Researcher: The target is a bacterial putative nucleic acid-binding protein containing a PIN domain, with this sequence: MKIVSNTGPIIALAKIGKLGLLKEIAPEVLIPLTIYRELFAKVGRESQVIDQALADFMRVTEVKEIDPVITIAIAGLDEGEKQAIALASTFSEELVLLLDDRAGRRVAQKLGFSTTGSIGVLLRLKEKGAIENVGLLLSEMRDRGYWLDDKVIEVAKRLAGEND

The starting binder is a nanobody: EVQLVESGGGVVQPGGSLRLSCVASRITVSDSDMAWYRQTPGNQRDWLATIFSNGRIKYADSVKGRFTVSRDNAKNTVYLQMNSLRPEDTALYYCRDIVRNYWGQGTLVTVSS

This is the structural model for those sequences.
Amino acid sequence: MKIVSNTGPIIALAKIGKLGLLKEIAPEVLIPLTIYRELFAKVGRESQVIDQALADFMRVTEVKEIDPVITIAIAGLDEGEKQAIALASTFSEELVLLLDDRAGRRVAQKLGFSTTGSIGVLLRLKEKGAIENVGLLLSEMRDRGYWLDDKVIEVAKRLAGEND
Amino acid sequence: EVQLVESGGGVVQPGGSLRLSCVASRITVSDSDMAWYRQTPGNQRDWLATIFSNGRIKYADSVKGRFTVSRDNAKNTVYLQMNSLRPEDTALYYCRDIVRNYWGQGTLVTVSS
């Protein structure tokens, strides 16, 4: 099973020091080439952590020729979501799209893809015993600049079985 | 098929220097994003540096100032110049085409007295 992601969830997990735990969920995580190249224009700590993950469980992949049905379906999405869904559409095997934006997830689901987000990843990691506290990690993500609504954090804490 | 062949490894004393070469076939290094990694026994590979197709270079903090990446487009070769070598730099060194995901077989660097 593969994960295909845009850059937002990758950066979010890197900022809280949990990017490496993605391999507990999937042996391989793919990001589209054009999204990766935009990242290297922004020299910073998150870029180095991503380069290290590329030695292990992450791959950068070119998006090749895609089905016109896919092209039409994704036309209204932002570029990161377009590229992630387009890349996923080139594989015949089972995969999960890691997308944090609701619009991208809805389009991907209509096209028949399994989807998750950064919060879904943390919930799964807690279920596997790889992390202890989802709410704390979400607070750290927000403290480090990742946008998260208070209501979303509270729902995630309830789903994780974390009171308060 | 793409082949990446590293060379230039060997035994060197602490404080010494080595230059590694990565000769590529069936790709053009100037059109590729090329990287250097190293691996010690029992550990995963560590990223060291990337030279992008547009010529921009990134280094890991652990080697910045001591290691320099360059390329020679006429020889289709990427280089890693390693200075001020330490025993901790002892490893198997690999070059890689990031996008095509081709790795060389590696060249061994041993830093010891």
């Amino acid at each position: 099973m593969k994960i295909v992601s845009n850059t937002g969830p990758i950066i979010a997990l890197a900022k809280i020091g949990k990017l490496g735990l993605l391999k507990e969920i999937a042996p391989e995580v793919l990001i589209p080439l054009t999204i990766y190249r935009e990242l290297f224009a922004k020299v910073g700590r998150e870029s180095q952590v991503i380069d290290q993950a590329l030695a292990d469980f992450m791959r950068v992949t070119e998006v090749k020729e895609i089905d016109p049905v896919i092209t039409i379906a994704i036309a209204g999405l932002d570029e990161g979501e377009k590229q992630a869904i387009a890349l996923a559409s080139t594989f015949s095997e089972e995969l999960v799209l890691l997308l944090d934006d609701r619009a991208g997830r809805r389009v991907a689901q209509k096209l028949g893809f399994s989807t998750t987000g950064s919060i879904g990843v943390l919930l799964r990691l807690k279920e596997k015993g790889a992390i202890e506290n989802v709410g704390l990690l979400l607070s750290e993500m927000r403290d480090r600049g990742y946008w998260l609504d208070d209501k979303v954090i509270e729902v995630a804490k309830r789903l994780a079985g974390e009171n308060d | 098929e793409v082949q990446l062949v590293e060379s230039g490894g060997g035994v060197v004393q602490p404080g010494g220097s080595l230059r590694l070469s990565c000769v590529a076939s069936r790709i053009t290094v100037s059109d590729s994003d090329m990287a250097w990694y190293r691996q010690t026994p029992g550990n995963q590979r560590d990223w060291l540096a990337t030279i992008f197709s547009n010529g921009r270079i990134k280094y890991a903090d652990s080697v910045k100032g001591r290691f320099t990446v360059s390329r020679d487009n006429a020889k289709n070769t990427v280089y890693l110049q390693m200075n001020s070598l330490r025993p901790e730099d002892t490893a198997l060194y690999y070059c890689r085409d990031i996008v095509r995901n081709y790795w060389g077989q590696g060249t061994l660097v041993t830093v010891s007295s």

Numbering runs sequentially along each chain, with no antibody scheme. Where does the nanobody sit?

Modeller: On a largely helical surface running from target L33 to D56, plus a strand carrying target R59 and V60. It mixes hydrophobic side chains such as L33, Y36, F40 and L54 with charged ones such as R37 and D51. All structures and binding outcomes here are computed, not measured.

Researcher: Each trial starts from the best design so far, the incumbent. Does the binder mutation V99D help, hurt, or make no difference?

Modeller: It hurts predicted binding badly. V99, in CDR3, rests against target L33, and with aspartate there is no reliable placement of the binder. A charge beside leucine probably pays for shedding water and gets nothing back.

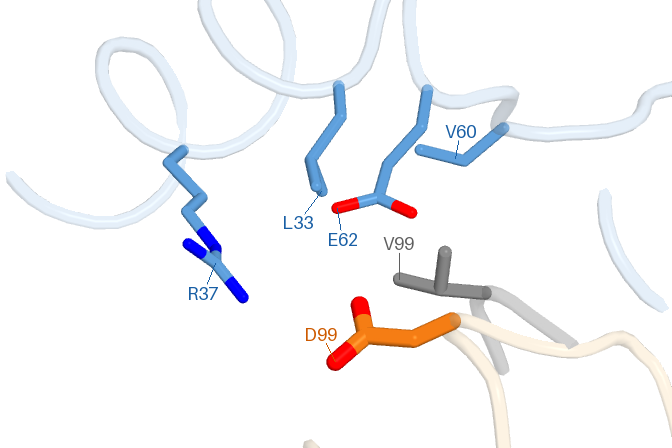
V99D laid onto the earlier pose, with the old side chain gray, the new one orange, and target L33, R37, V60 and E62 blue. Each close-up shows one of several predicted models, with close polar atoms joined by dashes; only those that persist from model to model count as bonds in the text.

Researcher: How does the I98Y variant bind compared with the incumbent?

Modeller: It is predicted to bind far more weakly. I98, also in CDR3, lies against target V60. The variant has no dependable pose, so I can only infer that tyrosine is too large for that space.

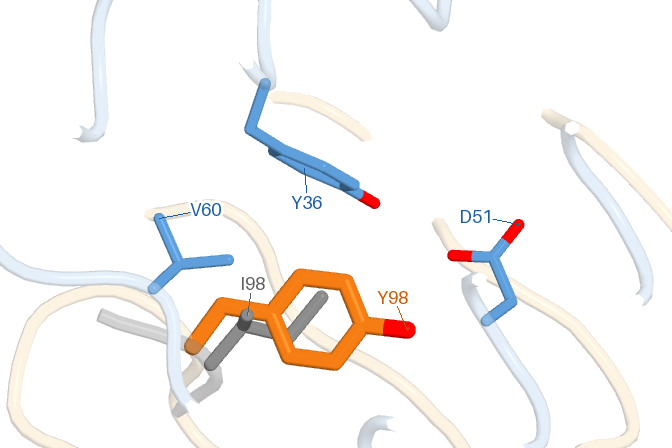
I98Y laid onto the earlier pose, near target Y36, D51 and V60.

Researcher: If D33Y/N54G goes into the binder, is the complex more or less stable?

Modeller: Less stable, by prediction. D33, in CDR1, forms a salt bridge with target R37. Tyrosine trades that for packing against target L33, Y36 and R37, while binder F52 loses touch with target Y36. Binder position 54, in CDR2, has no steady contact before or after. The lost charge pair is a plausible cause, though this trial cannot separate the mutations.

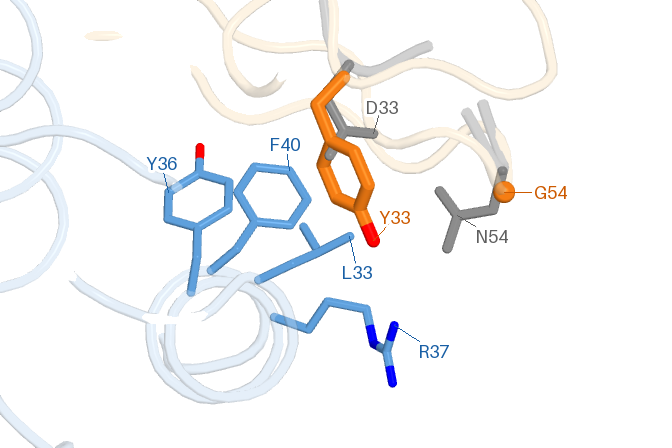
D33Y/N54G with target L33, Y36, R37 and F40.

Researcher: Does Y59D gain or lose affinity?

Modeller: Neither; predicted affinity is about the same. Both side chains at this CDR2 position only graze target Q48, so there seems little to gain or lose. The starting design remains the incumbent.

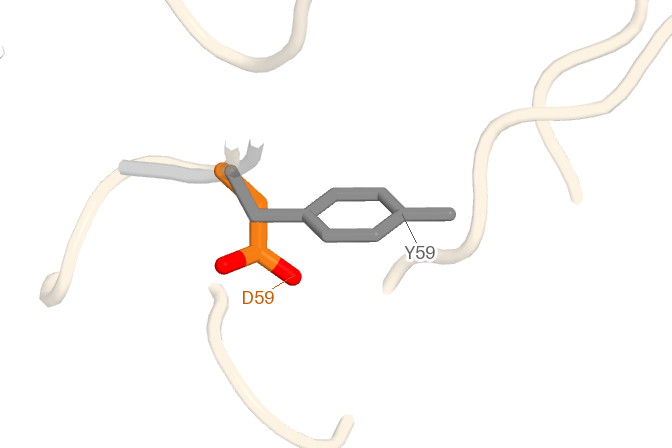
Y59D, with no target residue near enough to be drawn.

Researcher: How do you rate F52M?

Modeller: It helps predicted binding and becomes the incumbent. F52, in CDR2, sits against target Y36 and F40, and methionine keeps both while also reaching R37. Its neighbours join in: binder T50 now meets target F40, and binder S53 hydrogen-bonds to target R37. A flexible hydrophobic chain may follow this surface better than a rigid ring, letting the loop settle closer.

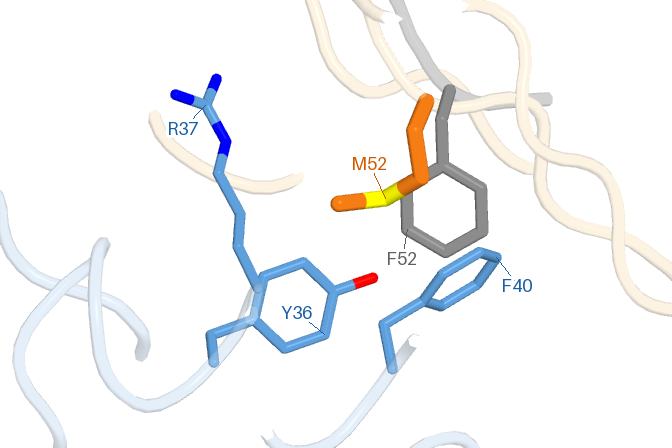
F52M with target Y36, R37 and F40.

Researcher: How does S53E bind relative to that design?

Modeller: About as tightly, in the prediction. Serine's hydrogen bond to target R37 gives way to glutamate lying against the same arginine, and binder D61 adds packing with target Q48. Despite the opposite charges, no salt bridge to R37 appears, so this looks like an even exchange. S53 stays.

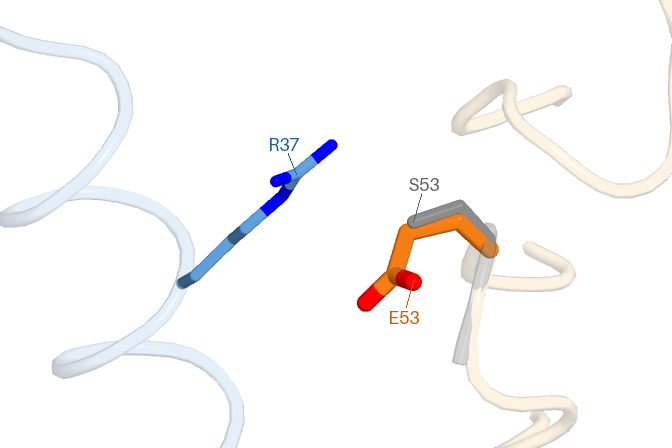
S53E beside target R37.

Researcher: Would N54W/V99A make the complex more or less stable?

Modeller: More stable, as modelled, and both mutations carry forward. N54 has no lasting contact, whereas tryptophan lies against target R37, and a broad aromatic face generally suits arginine's flat charged group. A99 still touches target L33. Binder R96 and I98 gain packing with target L54, although binder D61 loses a backbone hydrogen bond to target Q48. The smaller alanine may let CDR3 move closer, but neither mutation can take the credit alone.

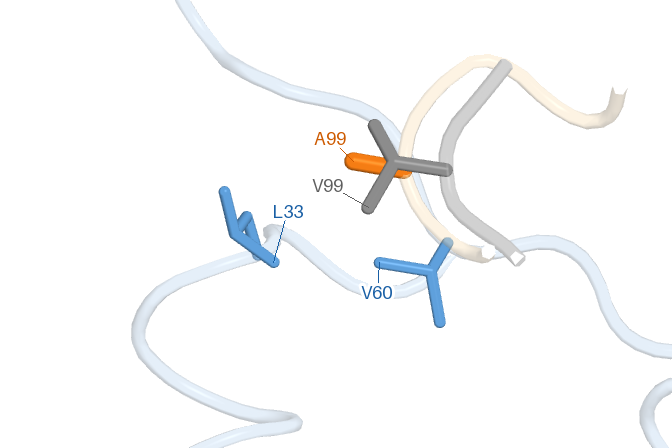
V99A with target L33 and V60.

Researcher: Does K58V/A99V gain or lose affinity?

Modeller: It loses a great deal of predicted affinity. In the incumbent, K58 of CDR2 lies along target F40 and hydrogen-bonds to the backbone of F40 and V43, while A99 touches target L33. The variant cannot be placed with confidence. Valine has neither lysine's reach nor its amino group, and A99V only restores the starting residue, so I suspect K58V, though it is not isolated here.

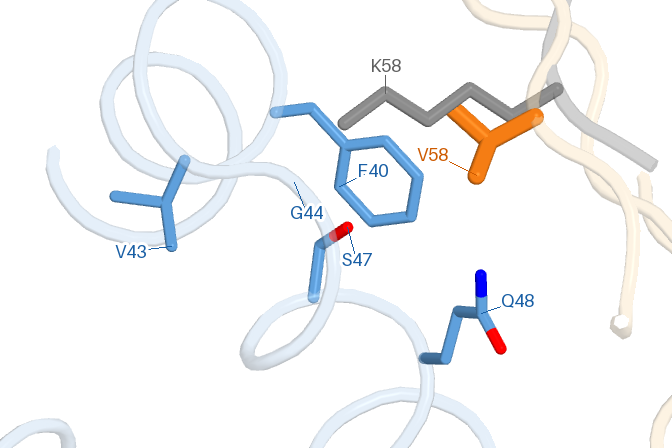
K58V with target F40, V43, G44, S47 and Q48.

Researcher: Is D33Y on its own helpful, harmful or neutral?

Modeller: Very harmful to predicted binding. It removes the aspartate that pairs with target R37, and this time no trustworthy pose emerges. With only one mutation involved, the loss belongs to binder position 33, and it suggests that an aromatic ring cannot stand in for the negative charge.

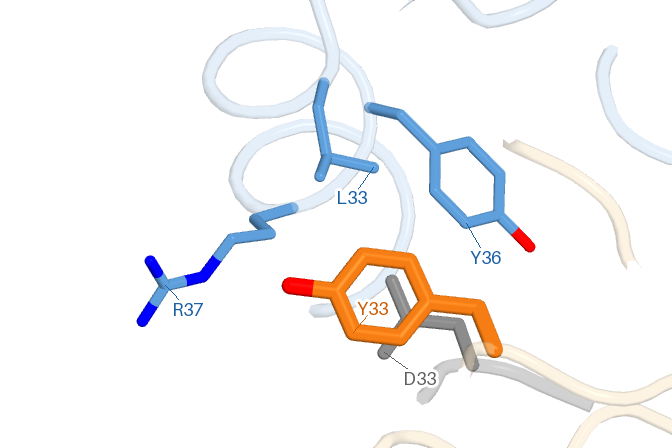
D33Y with target L33, Y36 and R37.

Researcher: Describe how N101D binds compared with the incumbent.

Modeller: It is expected to bind much as the incumbent does. N101, in CDR3, rests against target R59, and aspartate turns that contact into a salt bridge. The attraction may be offset by the cost of drawing both charges away from water. N101 stays.

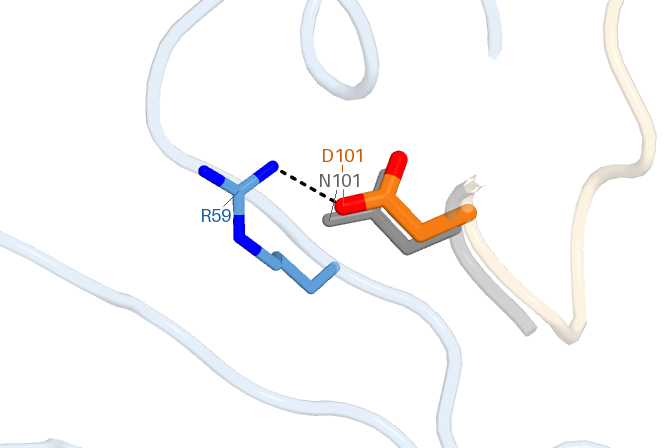
N101D beside target R59.

Researcher: With D33W/K58L, is the complex more or less stable?

Modeller: Far less stable, by prediction. Tryptophan cannot make D33's salt bridge to target R37, and leucine's side chain cannot make K58's hydrogen bonds to the backbone of target F40 and V43. No reliable pose shows what they do instead, and either mutation or both could be responsible.

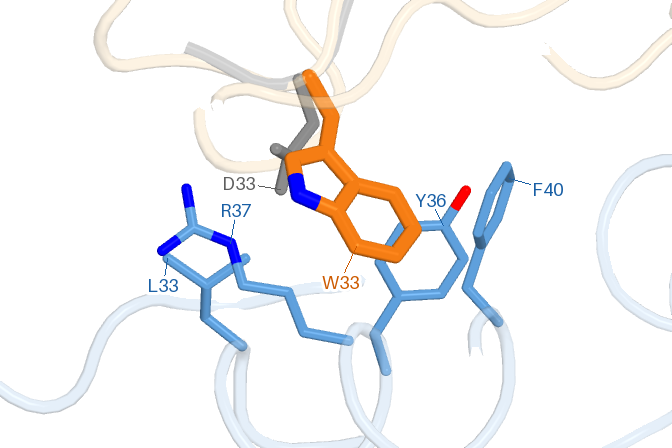
D33W laid onto the earlier pose, near target L33, Y36, R37 and F40.

Researcher: Does M52W gain or lose affinity?

Modeller: Its computed affinity falls sharply. Methionine touches target Y36, R37 and F40. Tryptophan keeps Y36 and F40 and adds a hydrogen bond to Y36, but gives up R37. Elsewhere, binder D33 meets target Y36, and binder D61 regains its backbone hydrogen bond to target Q48. However, target F40 loses its packing with binder T50 and R56, and its backbone hydrogen bond with binder K58. The bulky ring probably pushes the rest of CDR2 off F40, which fits with methionine also outdoing phenylalanine.

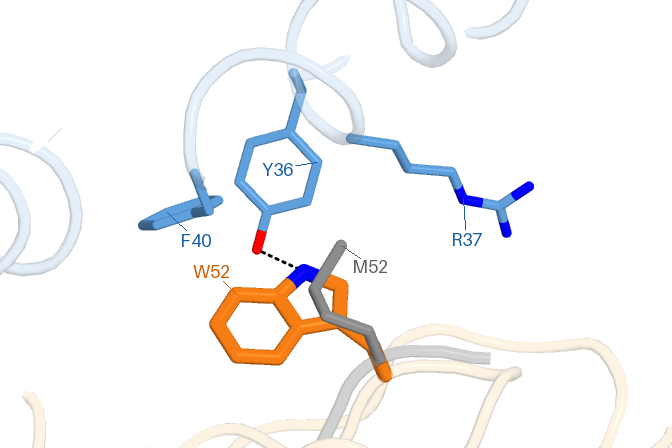
M52W with target Y36, R37 and F40.

Researcher: What is your rating of S53T/I98G?

Modeller: It hurts severely in the prediction. S53 by now only brushes target R37, but I98 nestles among target Y36, L54 and V60. The variant finds no convincing pose. Glycine would empty that hydrophobic space and loosen CDR3, making it the likelier cause, though threonine may contribute.

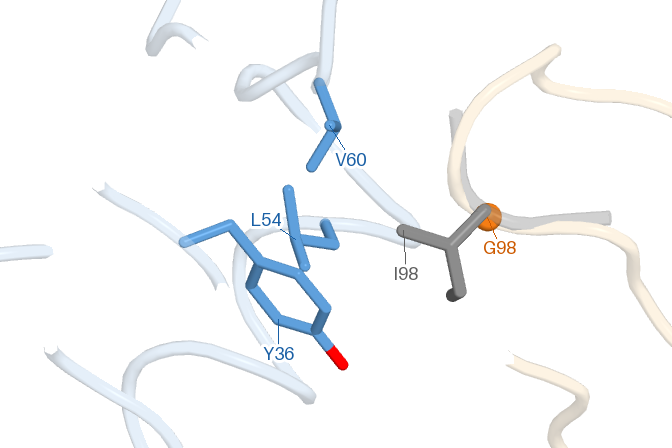
I98G with target Y36, L54 and V60.

Researcher: How does R96Y bind compared with the incumbent?

Modeller: It is predicted to bind far more tightly, and it becomes the incumbent. R96, in CDR3, touches target L54 and hydrogen-bonds to its backbone, but also holds a positive charge near target R59. Tyrosine only skims L54, yet target D51 gains packing with binder Y37 and hydrogen bonds with binder W47 and T50. My inference is that removing the repulsion lets the framework and CDR2 seat better, outweighing the contacts arginine makes.

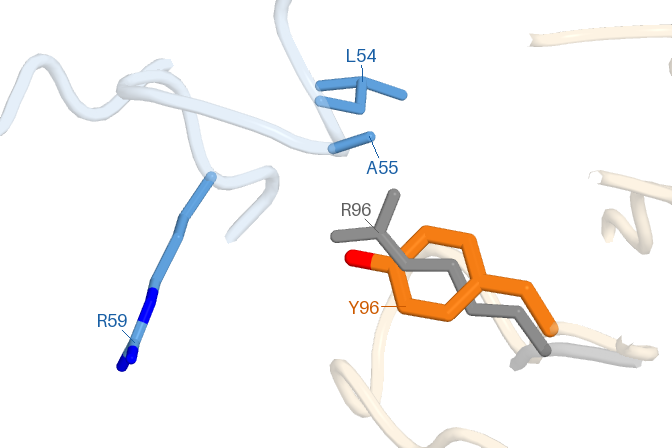
R96Y with target L54, A55 and R59.

Researcher: If D33H/I98V goes in, what happens to the stability of the complex?

Modeller: It is modelled as far less stable. D33 both lies against target R37 and pairs with its charge, which histidine cannot reproduce. Valine is a carbon short of isoleucine and may underfill the space among target Y36, L54 and V60. The variant's pose is uncertain, and the two effects cannot be separated.

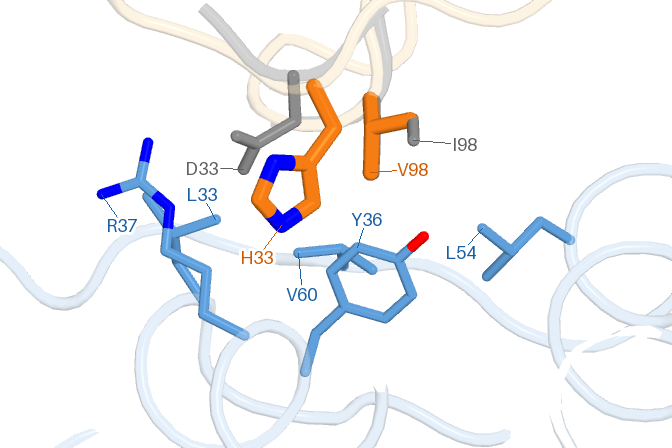
D33H/I98V laid onto the earlier pose, near target L33, Y36, R37, L54 and V60.

Researcher: Is affinity gained or lost with I98R?

Modeller: Predicted affinity is lost, by a wide margin. Isoleucine's partners, target Y36, L54 and V60, form a nonpolar patch, and the arginine variant has no reliable placement. A long charged chain probably suits neither the size nor the chemistry of that patch. Together with tyrosine's result, this points to a snug fit around isoleucine.

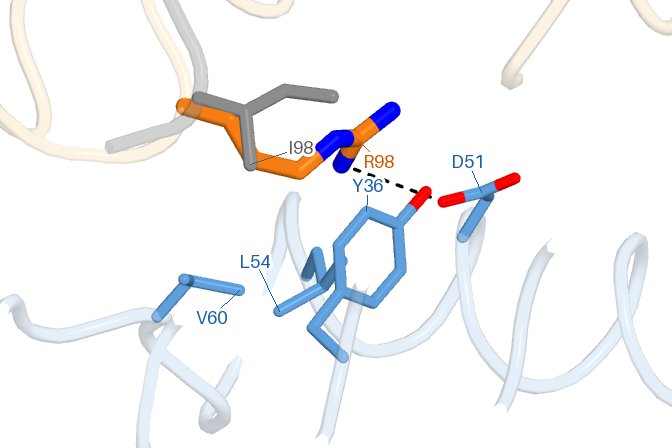
I98R with target Y36, D51, L54 and V60.

Researcher: Does T50Y/S53R help, hurt, or leave things unchanged?

Modeller: It hurts modelled binding greatly. T50, in CDR2, touches target F40 and hydrogen-bonds to target D51, while S53 has only glancing contact with target R37. Tyrosine may crowd threonine's space, and arginine may repel R37. With no dependable pose and two mutations at once, both explanations are tentative.

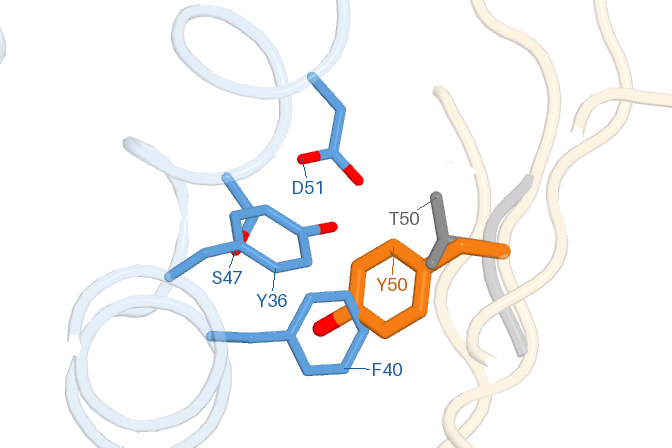
T50Y laid onto the earlier pose, near target Y36, F40, S47 and D51.

Researcher: How does I57Y compare with the incumbent in binding?

Modeller: It is predicted to bind about equally well. Either side chain at this CDR2 position scarcely reaches target F40, so the larger ring appears to add nothing. I57 stays.

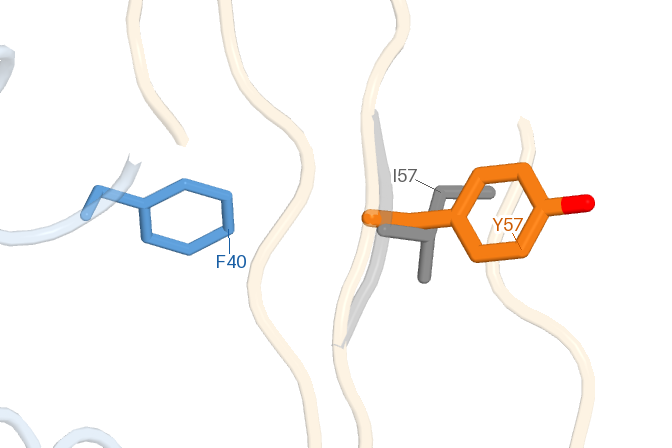
I57Y near target F40.

Researcher: Which design comes out best overall?

Modeller: The one carrying F52M/N54W/R96Y/V99A. It has a confidently modelled interface and is predicted to bind far better than the starting nanobody. Its sequence is: EVQLVESGGGVVQPGGSLRLSCVASRITVSDSDMAWYRQTPGNQRDWLATIMSWGRIKYADSVKGRFTVSRDNAKNTVYLQMNSLRPEDTALYYCYDIARNYWGQGTLVTVSS

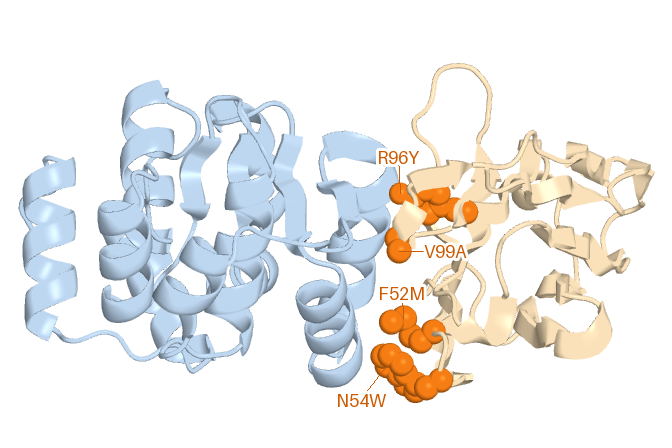
The whole final complex, with the target pale blue, the binder pale orange, and the F52M/N54W/R96Y/V99A side chains as orange spheres.

Researcher: What does this target want from a binder?

Modeller: The predictions favor aspartate at binder position 33 to pair with target R37, isoleucine at 98 to fit among target Y36, L54 and V60, and flexible methionine at 52 across target Y36, R37 and F40. At binder position 96, near target R59, they strongly prefer neutral tyrosine to arginine.

On evidence from paired mutations only, they also favor tryptophan at 54 against target R37, a small nonpolar residue at 99 against target L33, threonine at 50 between target F40 and D51, and lysine at 58 reaching the target backbone. Framework residues Y37 and W47 engage target D51, though no trial varies them.

The predictions argue against aromatic rings at binder positions 33, 52 and 98, arginine at 98 and aspartate at 99. The single mutations at 53, 57, 59 and 101 change little, even when one adds a salt bridge. The favored designs keep CDR2 settled on target F40 and CDR3 on the nonpolar patch, with no positive charge beside target R59.